User: What surface of the transcription factor NusG, from Lentisphaerota, does this 88-residue minibinder cover?

Target: MSDTQQEKAQWFVVQTMSGQENRVKQSIERRRDQEDVADLVLEVVIPTEKVSERRQGRRVTSERKLYPGYILMKACLFEADGQPNHRAWYFIRETQGIIGFVGGERPVPLSAHEVEEMLTQCRANEEGSKPKVQFQIGESVTIRDGAFENFEGVIENVDADRGKLRVSVTIFGRSTPVEVEYWQVERA

Starting binder: SREEERRRIQEAEEEALIARMNRVIALARRAIEEHPDIKQYYFALFIKKLEYKAEARQNSVARSDPEVQRLFRRIDEDLEEYKRRFNQ

Predicted complex (target, then binder):
């Protein structure tokens, strides 16, 4: 390890472009030895769950991303004095498909409890598990926040990259797309 | 002075943060009661907590404000309630 005064490795949440999670993980794992940062970027986990579904009358076990557009990263982002570890940050910022850390330039690391919780959800036994519900295109929702509070609409798009929904609401007799965050809406 | 202006900016930013935290808590409690089976609400609240923590740590007024600490405790309570209901 080239810097003996570094802070302990910690877990962070990283936002990626949706659909790029595996590519980001593979890129990091291949590049970190070549760029001599394997001691700074230690582990990348894509939160997934196993789901049993019926497709065309057959039971199929598939893997579904638990939080599309997000990955967990164990890394040494800051030195002992609290300054950014520039080698780690440069490596991460140059990784294609990474949007940034949740929390920006000074992200807060996950506590030990939060890490255990997130990793346990990734390892949860799907046998016997109840199906989990996600917002889908075509669902009717009610907007609960903002200028369009209490308007009803239909989900046109789920923008996993930004954690947003595009909802078509009727305003003055016209269908108007409105962009909202997941929790600004409620299922009808 | 520049120090007074910086403090005034941080106080305004803290006021905005507290308003957002209160709004998020209200939305989360409604979502927990009405739709505990929607995992996106749990994750969205968790992500907001991390964003707000990062924001509060960079604001000297917010970092030491007991009201901000109380609101983080309320967010943690809501996250735990989601987990209890979701796993049932």
């Amino acid at each position: 390890m080239s810097d003996t005064q570094q802070e302990k490795a910690q877990w962070f949440v990283v936002q990626t472009m949706s659909g790029q999670e595996n590519r980001v993980k593979q890129s990091i794992e291949r590049r970190r030895d070549q760029e001599d940062v394997a001691d700074l970027v230690l582990e990348v986990v894509i939160p997934t769950e196993k789901v049993s579904e019926r497709r065309q009358g057959r039971r199929v076990t598939s893997e579904r991303k638990l939080y599309p557009g997000y990955i967990l990263m164990k890394a040494c982002l800051f030195e002992a004095d609290g300054q950014p570890n520039h080698r780690a940050w440069y490596f991460i910022r140059e990784t294609q498909g990474i949007i940034g850390f949740v929390g920006g330039e000074r992200p807060v690391p996950l506590s030990a409890h939060e890490v255990e919780e997130m990793l346990t959800q990734c390892r949860a036994n799907e046998e016997g598990s109840k199906p989990k519900v996600q917002f889908q295109i075509g669902e009717s929702v009610t907007i609960r926040d903002g200028a369009f509070e209490n308007f009803e609409g239909v989900i046109e798009n789920v923008d996993a990259d930004r954690g947003k929904l595009r909802v078509s609401v009727t305003i003055f007799g016209r269908s108007t797309p409105v962009e909202v965050e997941y929790w600004q809406v409620e299922r009808a | 002075s520049r120090e007074e202006e910086r403090r005034r900016i941080q106080e305004a930013e803290e006021e905005a943060l507290i308003a957002r935290m209160n709004r998020v808590i209200a939305l989360a409690r409604r979502a927990i009661e009405e739709h505990p089976d929607i995992k996106q609400y749990y994750f969205a609240l968790f992500i907001k907590k991390l964003e707000y923590k990062a924001e509060a740590r960079q604001n000297s007024v917010a970092r030491s404000d007991p009201e901000v600490q109380r609101l983080f405790r309320r967010i943690d309570e809501d996250l735990e309630e989601y987990k209890r209901r979701f796993n049932q």

Expert: It covers a largely hydrophobic patch formed by target V13, Y67, Y70, V102, L110 and M118, along with a neighbouring area around target R144 and W183. The binder's second helix makes most of the contacts. All structures and binding outcomes here come from computational prediction, not measurement.

User: Binder L45, in the second helix, has no consistent contact with the target. How would L to P at position 45 change the interaction?

Expert: It is predicted to weaken it greatly, and the variant cannot be placed reliably on the target. The leucine may support the binder's own fold. Proline removes that bulk and also interrupts the helix's backbone hydrogen bonding.

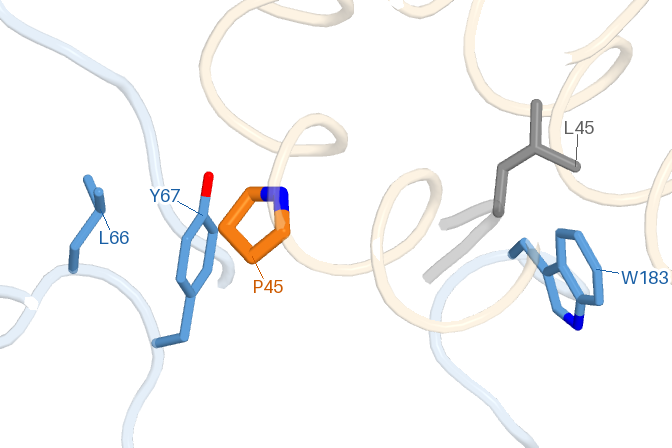
L to P at position 45, overlaid on the earlier pose near target L66, Y67 and W183, with the old side chain gray, the new one orange and target residues blue. Here and below, any dashes link polar atoms that lie close in one sampled model; only those that persist from model to model count as bonds in the text.

User: Binder H35, in a loop, rests against target R187. In the second helix, Y41 meets target W183 and L50 meets target V13 and L110. What consequence does combining H to N at position 35, Y to P at position 41 and L to V at position 50 have?

Expert: Essentially none is predicted. Binder N35 only grazes target R187, P41 loses its target contact, and V50 touches target V13, V102, V108 and L110. Gains and losses may cancel, but the substitutions cannot be judged separately. This proline sits near the start of the helix, where proline is generally easier to accommodate.

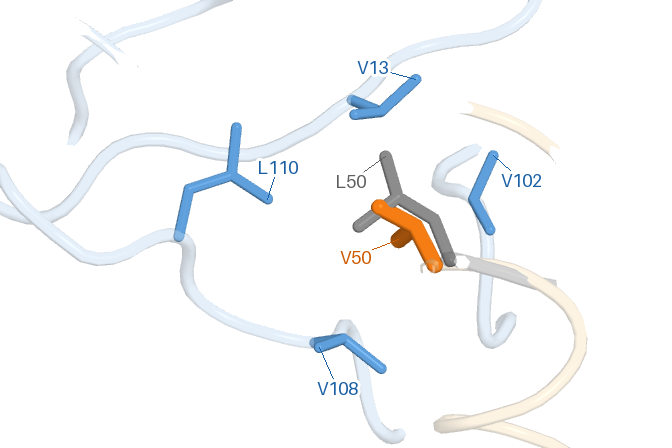
L to V at position 50, with target V13, V102, V108 and L110.

User: Binder Q58, late in the second helix, lies against target R106. Should I worry about Q to K at position 58?

Expert: No, it seems to leave predicted binding alone. The lysine keeps no lasting target contact, which suggests the glutamine's contact contributes little.

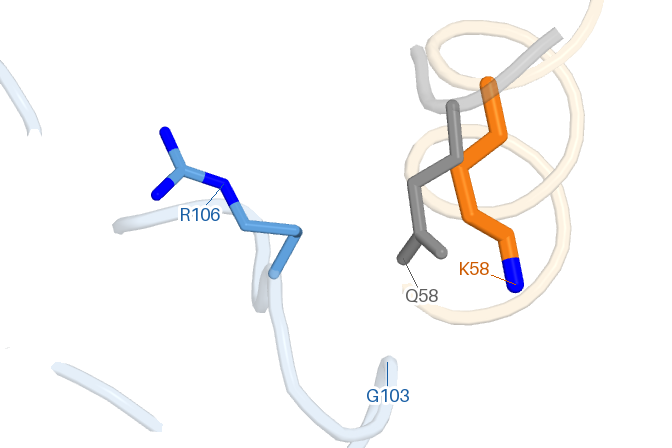
Q to K at position 58, with target G103 and R106.

User: Back to binder L45, with no regular partner on the target. What is the expected effect of L to Q at position 45?

Expert: It is expected to diminish binding sharply, again leaving no dependable model of the complex. Glutamine suits helices, so helix breaking cannot explain both results here. More likely, the binder needs a hydrophobic side chain at this position to hold its shape.

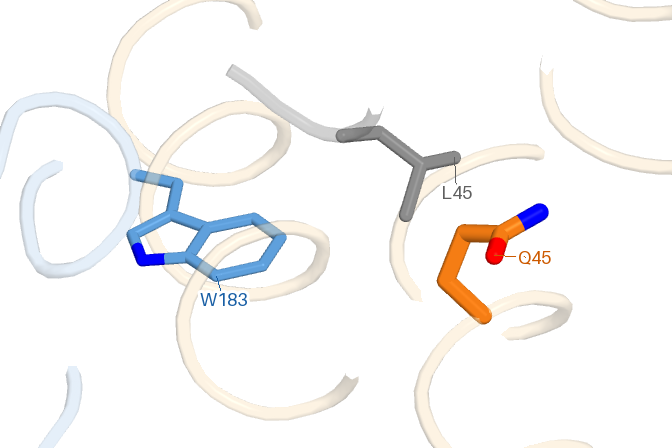
L to Q at position 45, overlaid on the earlier pose near target W183.

User: Binder R57, in the second helix, leans on target V108. How would R to K at position 57 change the interaction?

Expert: It likely wouldn't change predicted binding. Lysine retains the charge but loses the contact with target V108, so that contact appears dispensable.

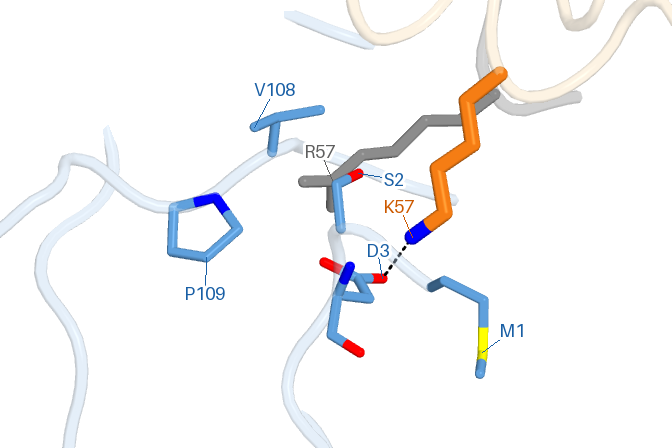
R to K at position 57, with target residues including V108 and P109.

User: Binder Q40, early in the second helix, just brushes target Y182. What does Q to R at position 40 do to binding?

Expert: Modelled binding is about the same. The arginine hydrogen bonds to the backbone of target K65 and A160, but also approaches the positive target R64. Repulsion may offset the new bonds.

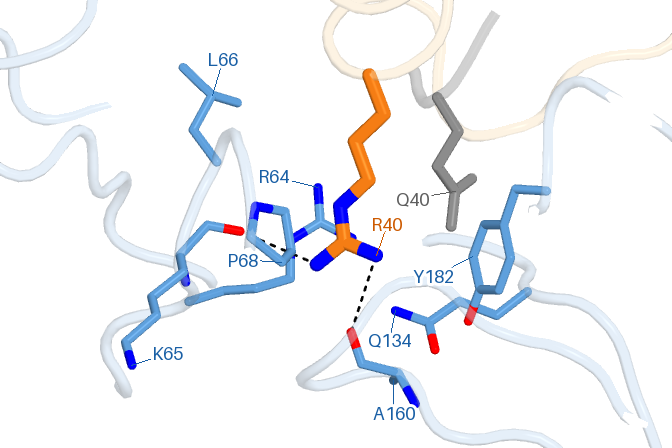
Q to R at position 40, with target residues including R64, K65, A160 and Y182.

User: Binder L27, in the first helix, sits against target R144. Could L to H at position 27 wreck binding?

Expert: No, little change is predicted. The histidine gives up target R144 and only skims target W183. The leucine's contact with that flexible, charged side chain is probably a minor one.

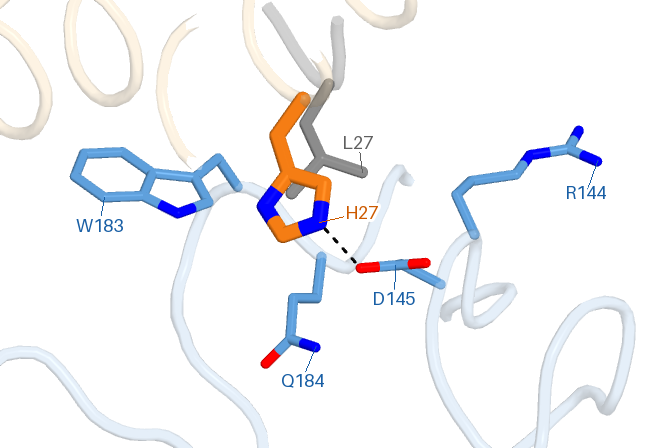
L to H at position 27, with target R144, D145, W183 and Q184.

User: Binder D37, in the loop before the second helix, has slight contact with target V133. What should I expect from D to Y at position 37?

Expert: It is expected to have no real effect. The tyrosine finds no stable partner on the target, so its ring apparently adds no useful buried surface.

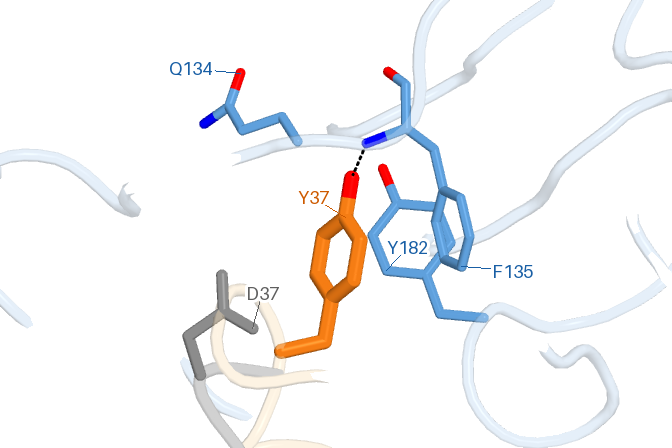
D to Y at position 37, with the old binder overlaid on the new pose near target Q134, F135 and Y182.

User: Binder L50 nestles against target V13 and L110. How would L to E at position 50 change the interaction?

Expert: It is predicted to weaken it severely. The glutamate still touches target L110 but loses V13 and lies near the negative target E114. Binder F43, I47 and A54 also lose contacts, although binder E51 gains a hydrogen bond to target Y70. Putting a carboxylate in a greasy patch beside a like charge is probably costly, whereas leucine and valine both match that surface.

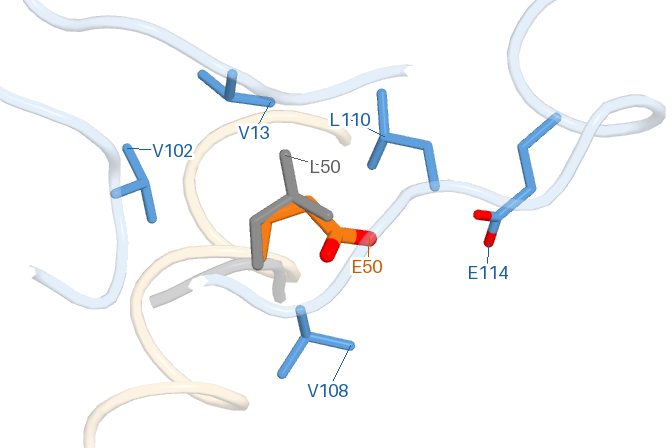
L to E at position 50, with target V13, V102, V108, L110 and E114.

User: Binder E80, in the fourth helix, makes no sustained target contact. What consequence does E to S at position 80 have?

Expert: None to speak of; predicted binding is unchanged. The serine does not engage the target either, consistent with a position outside the core interface.

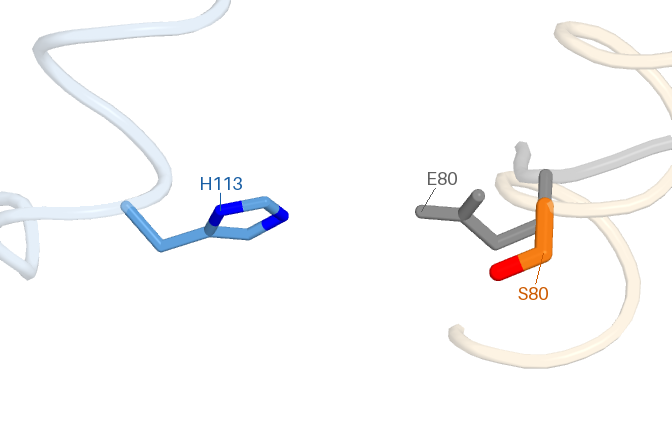
E to S at position 80, with target H113.

User: Returning to binder Q40 and its faint contact with target Y182, is Q to V at position 40 a risk?

Expert: No, modelled binding stays much as it is. Valine merely grazes target K132 and Y182. With glutamine, arginine and valine faring alike, this position seems permissive.

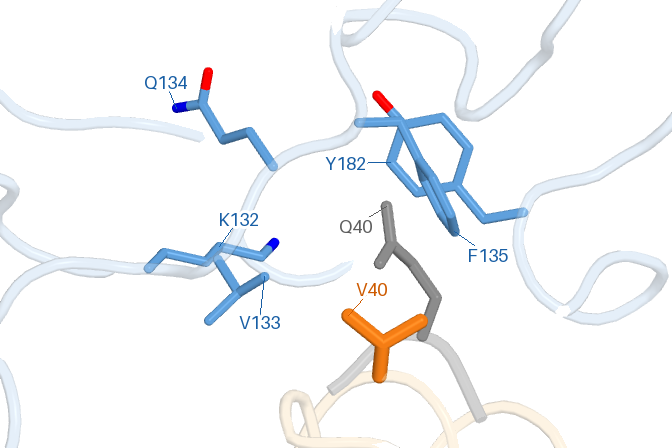
Q to V at position 40, with target residues including K132 and Y182.

User: Binder E34, in the first helix, is near another negative charge, target E186. What is the expected effect of E to L at position 34?

Expert: No appreciable effect is expected. Leucine removes the charge pairing and rests against target E186. Perhaps the original repulsion is mild, since water can screen charges at an interface's rim.

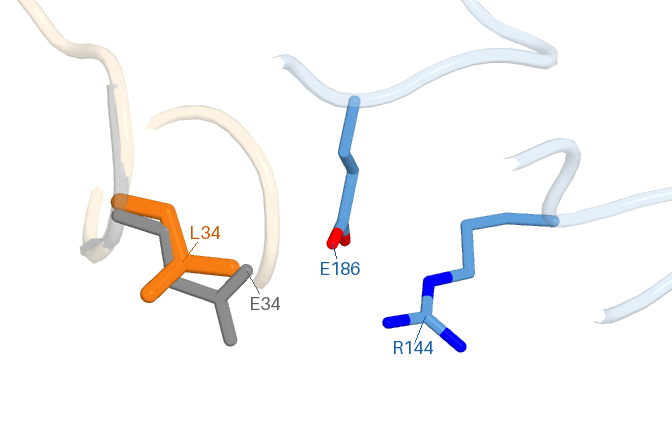
E to L at position 34, with target R144 and E186.

User: Binder F43, in the second helix, fits against target Y67, Y70 and M118. How would F to H at position 43 change the interaction?

Expert: It is predicted to weaken it. Histidine touches target L66 and Y67 and hydrogen bonds to target Q121 and the L66 backbone, but loses Y70 and M118. The new bonds apparently do not repay the hydrophobic contact surrendered by a smaller, more polar ring.

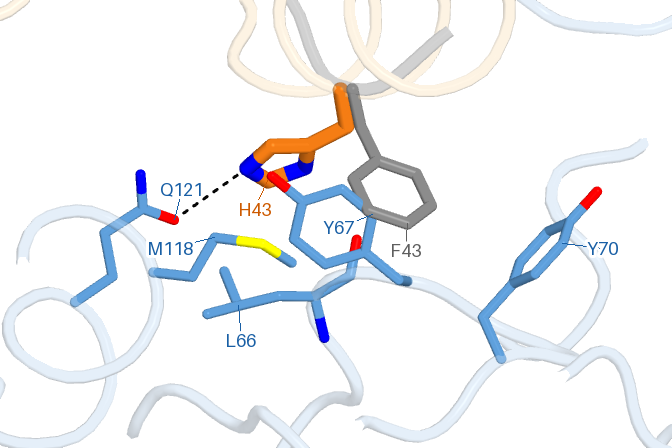
F to H at position 43, with target L66, Y67, Y70, M118 and Q121.

User: Binder R23, in the first helix, touches target D145 and forms a salt bridge with target E149. What consequence does R to K at position 23 have?

Expert: Predicted binding becomes stronger, and this variant replaces the starting design as the running best. The lysine forms a salt bridge with target D145, and binder L27 gains contact with target W183. The shorter side chain may fit this acidic spot better. That is tentative, as the L27 contact also appears in variants with no predicted gain.

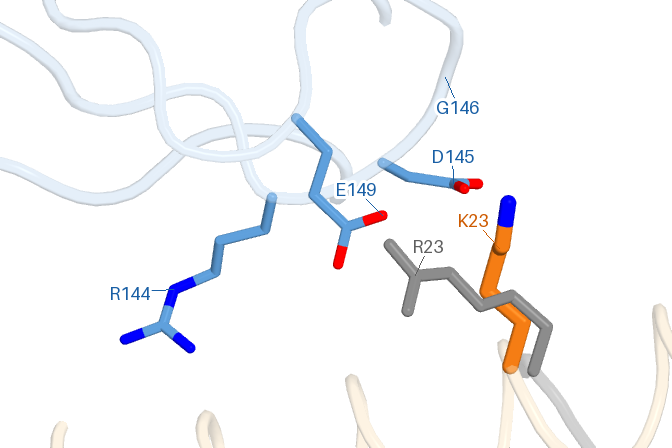
R to K at position 23, with target R144, D145, G146 and E149.

User: In the running best, binder Y42 in the second helix lightly touches target Y67, M118 and Q121. Binder L50 contacts target V13, V102 and L110, and F86 in the fourth helix meets target Q121. Should I worry about combining Y to H at position 42, L to V at position 50 and F to I at position 86?

Expert: No, the combination is predicted to enhance binding, and it joins K23 in the new running best. Binder H42 settles against target M118 and Q121, V50 adds target V108, and the I86 backbone hydrogen bonds to target N125. The pose shifts, giving binder D37 salt bridges with target R64 and R187, while binder I47 loses target V102 and A54 loses target G103.

The binder may simply seat better overall. No single substitution can take the credit, and V50 also appears in the earlier combination that leaves predicted binding unchanged.

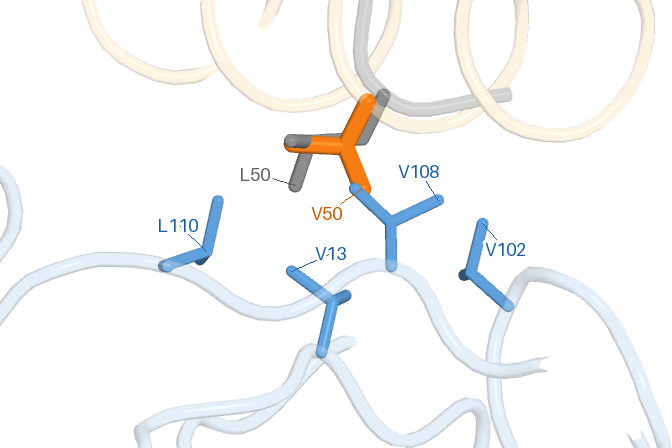
L to V at position 50, with target V13, V102, V108 and L110.

User: Binder F43 now lies against target P47, L66, Y67 and M118. What is the expected effect of F to W at position 43?

Expert: Binding is expected to stay about level, so the running best keeps phenylalanine. Tryptophan retains target P47, L66 and M118, and trades Y67 for L72, L119 and C122. Elsewhere, binder K39 gains a salt bridge with target E49, while D37 loses its bridge with target R187. The site seems to accept either large hydrophobic ring, in contrast to histidine.

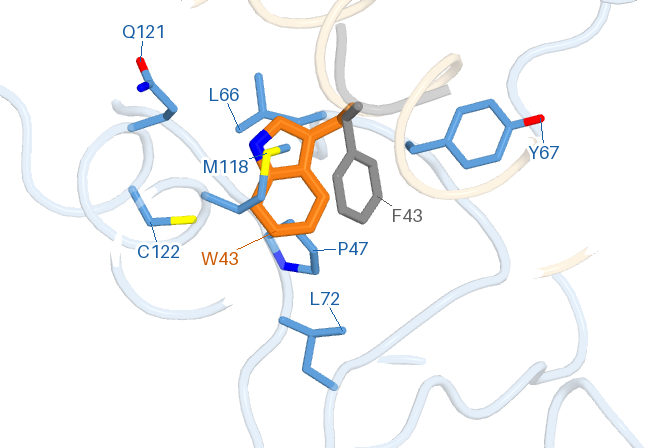
F to W at position 43, with target P47, L66, Y67, L72, M118, Q121 and C122.

User: Which design is best overall, and what does this target want from a binder?

Expert: The best carries K23, H42, V50 and I86. Its interface is modelled with confidence, and it is predicted to bind far better than the starting design.

Final binder: SREEERRRIQEAEEEALIARMNKVIALARRAIEEHPDIKQYHFALFIKKVEYKAEARQNSVARSDPEVQRLFRRIDEDLEEYKRRINQ

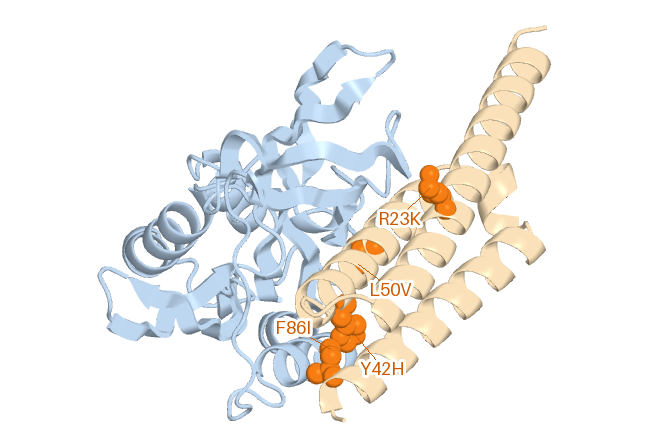
The final complex, with the target pale blue, the binder pale orange and side chains that differ from the start as orange spheres.

The predictions favor a hydrophobic face on the binder's second helix. Position 43 suits phenylalanine or tryptophan near target L66 and M118, and position 50 suits valine or leucine against target V13 and L110. Binder F46 and I47 complete that face, though neither is varied here. Leucine is favored at position 45, probably to support the fold.

Around that core, the predictions favor lysine at binder position 23, which reaches both target D145 and E149 in the final model, and H42, V50 and I86 as a set. Binder positions 27, 34, 37, 40, 57, 58 and 80 tolerate the substitutions tried on the starting design, without predicted gain. The changes to avoid are a negative charge at position 50, a smaller polar ring at position 43, and proline or glutamine at position 45.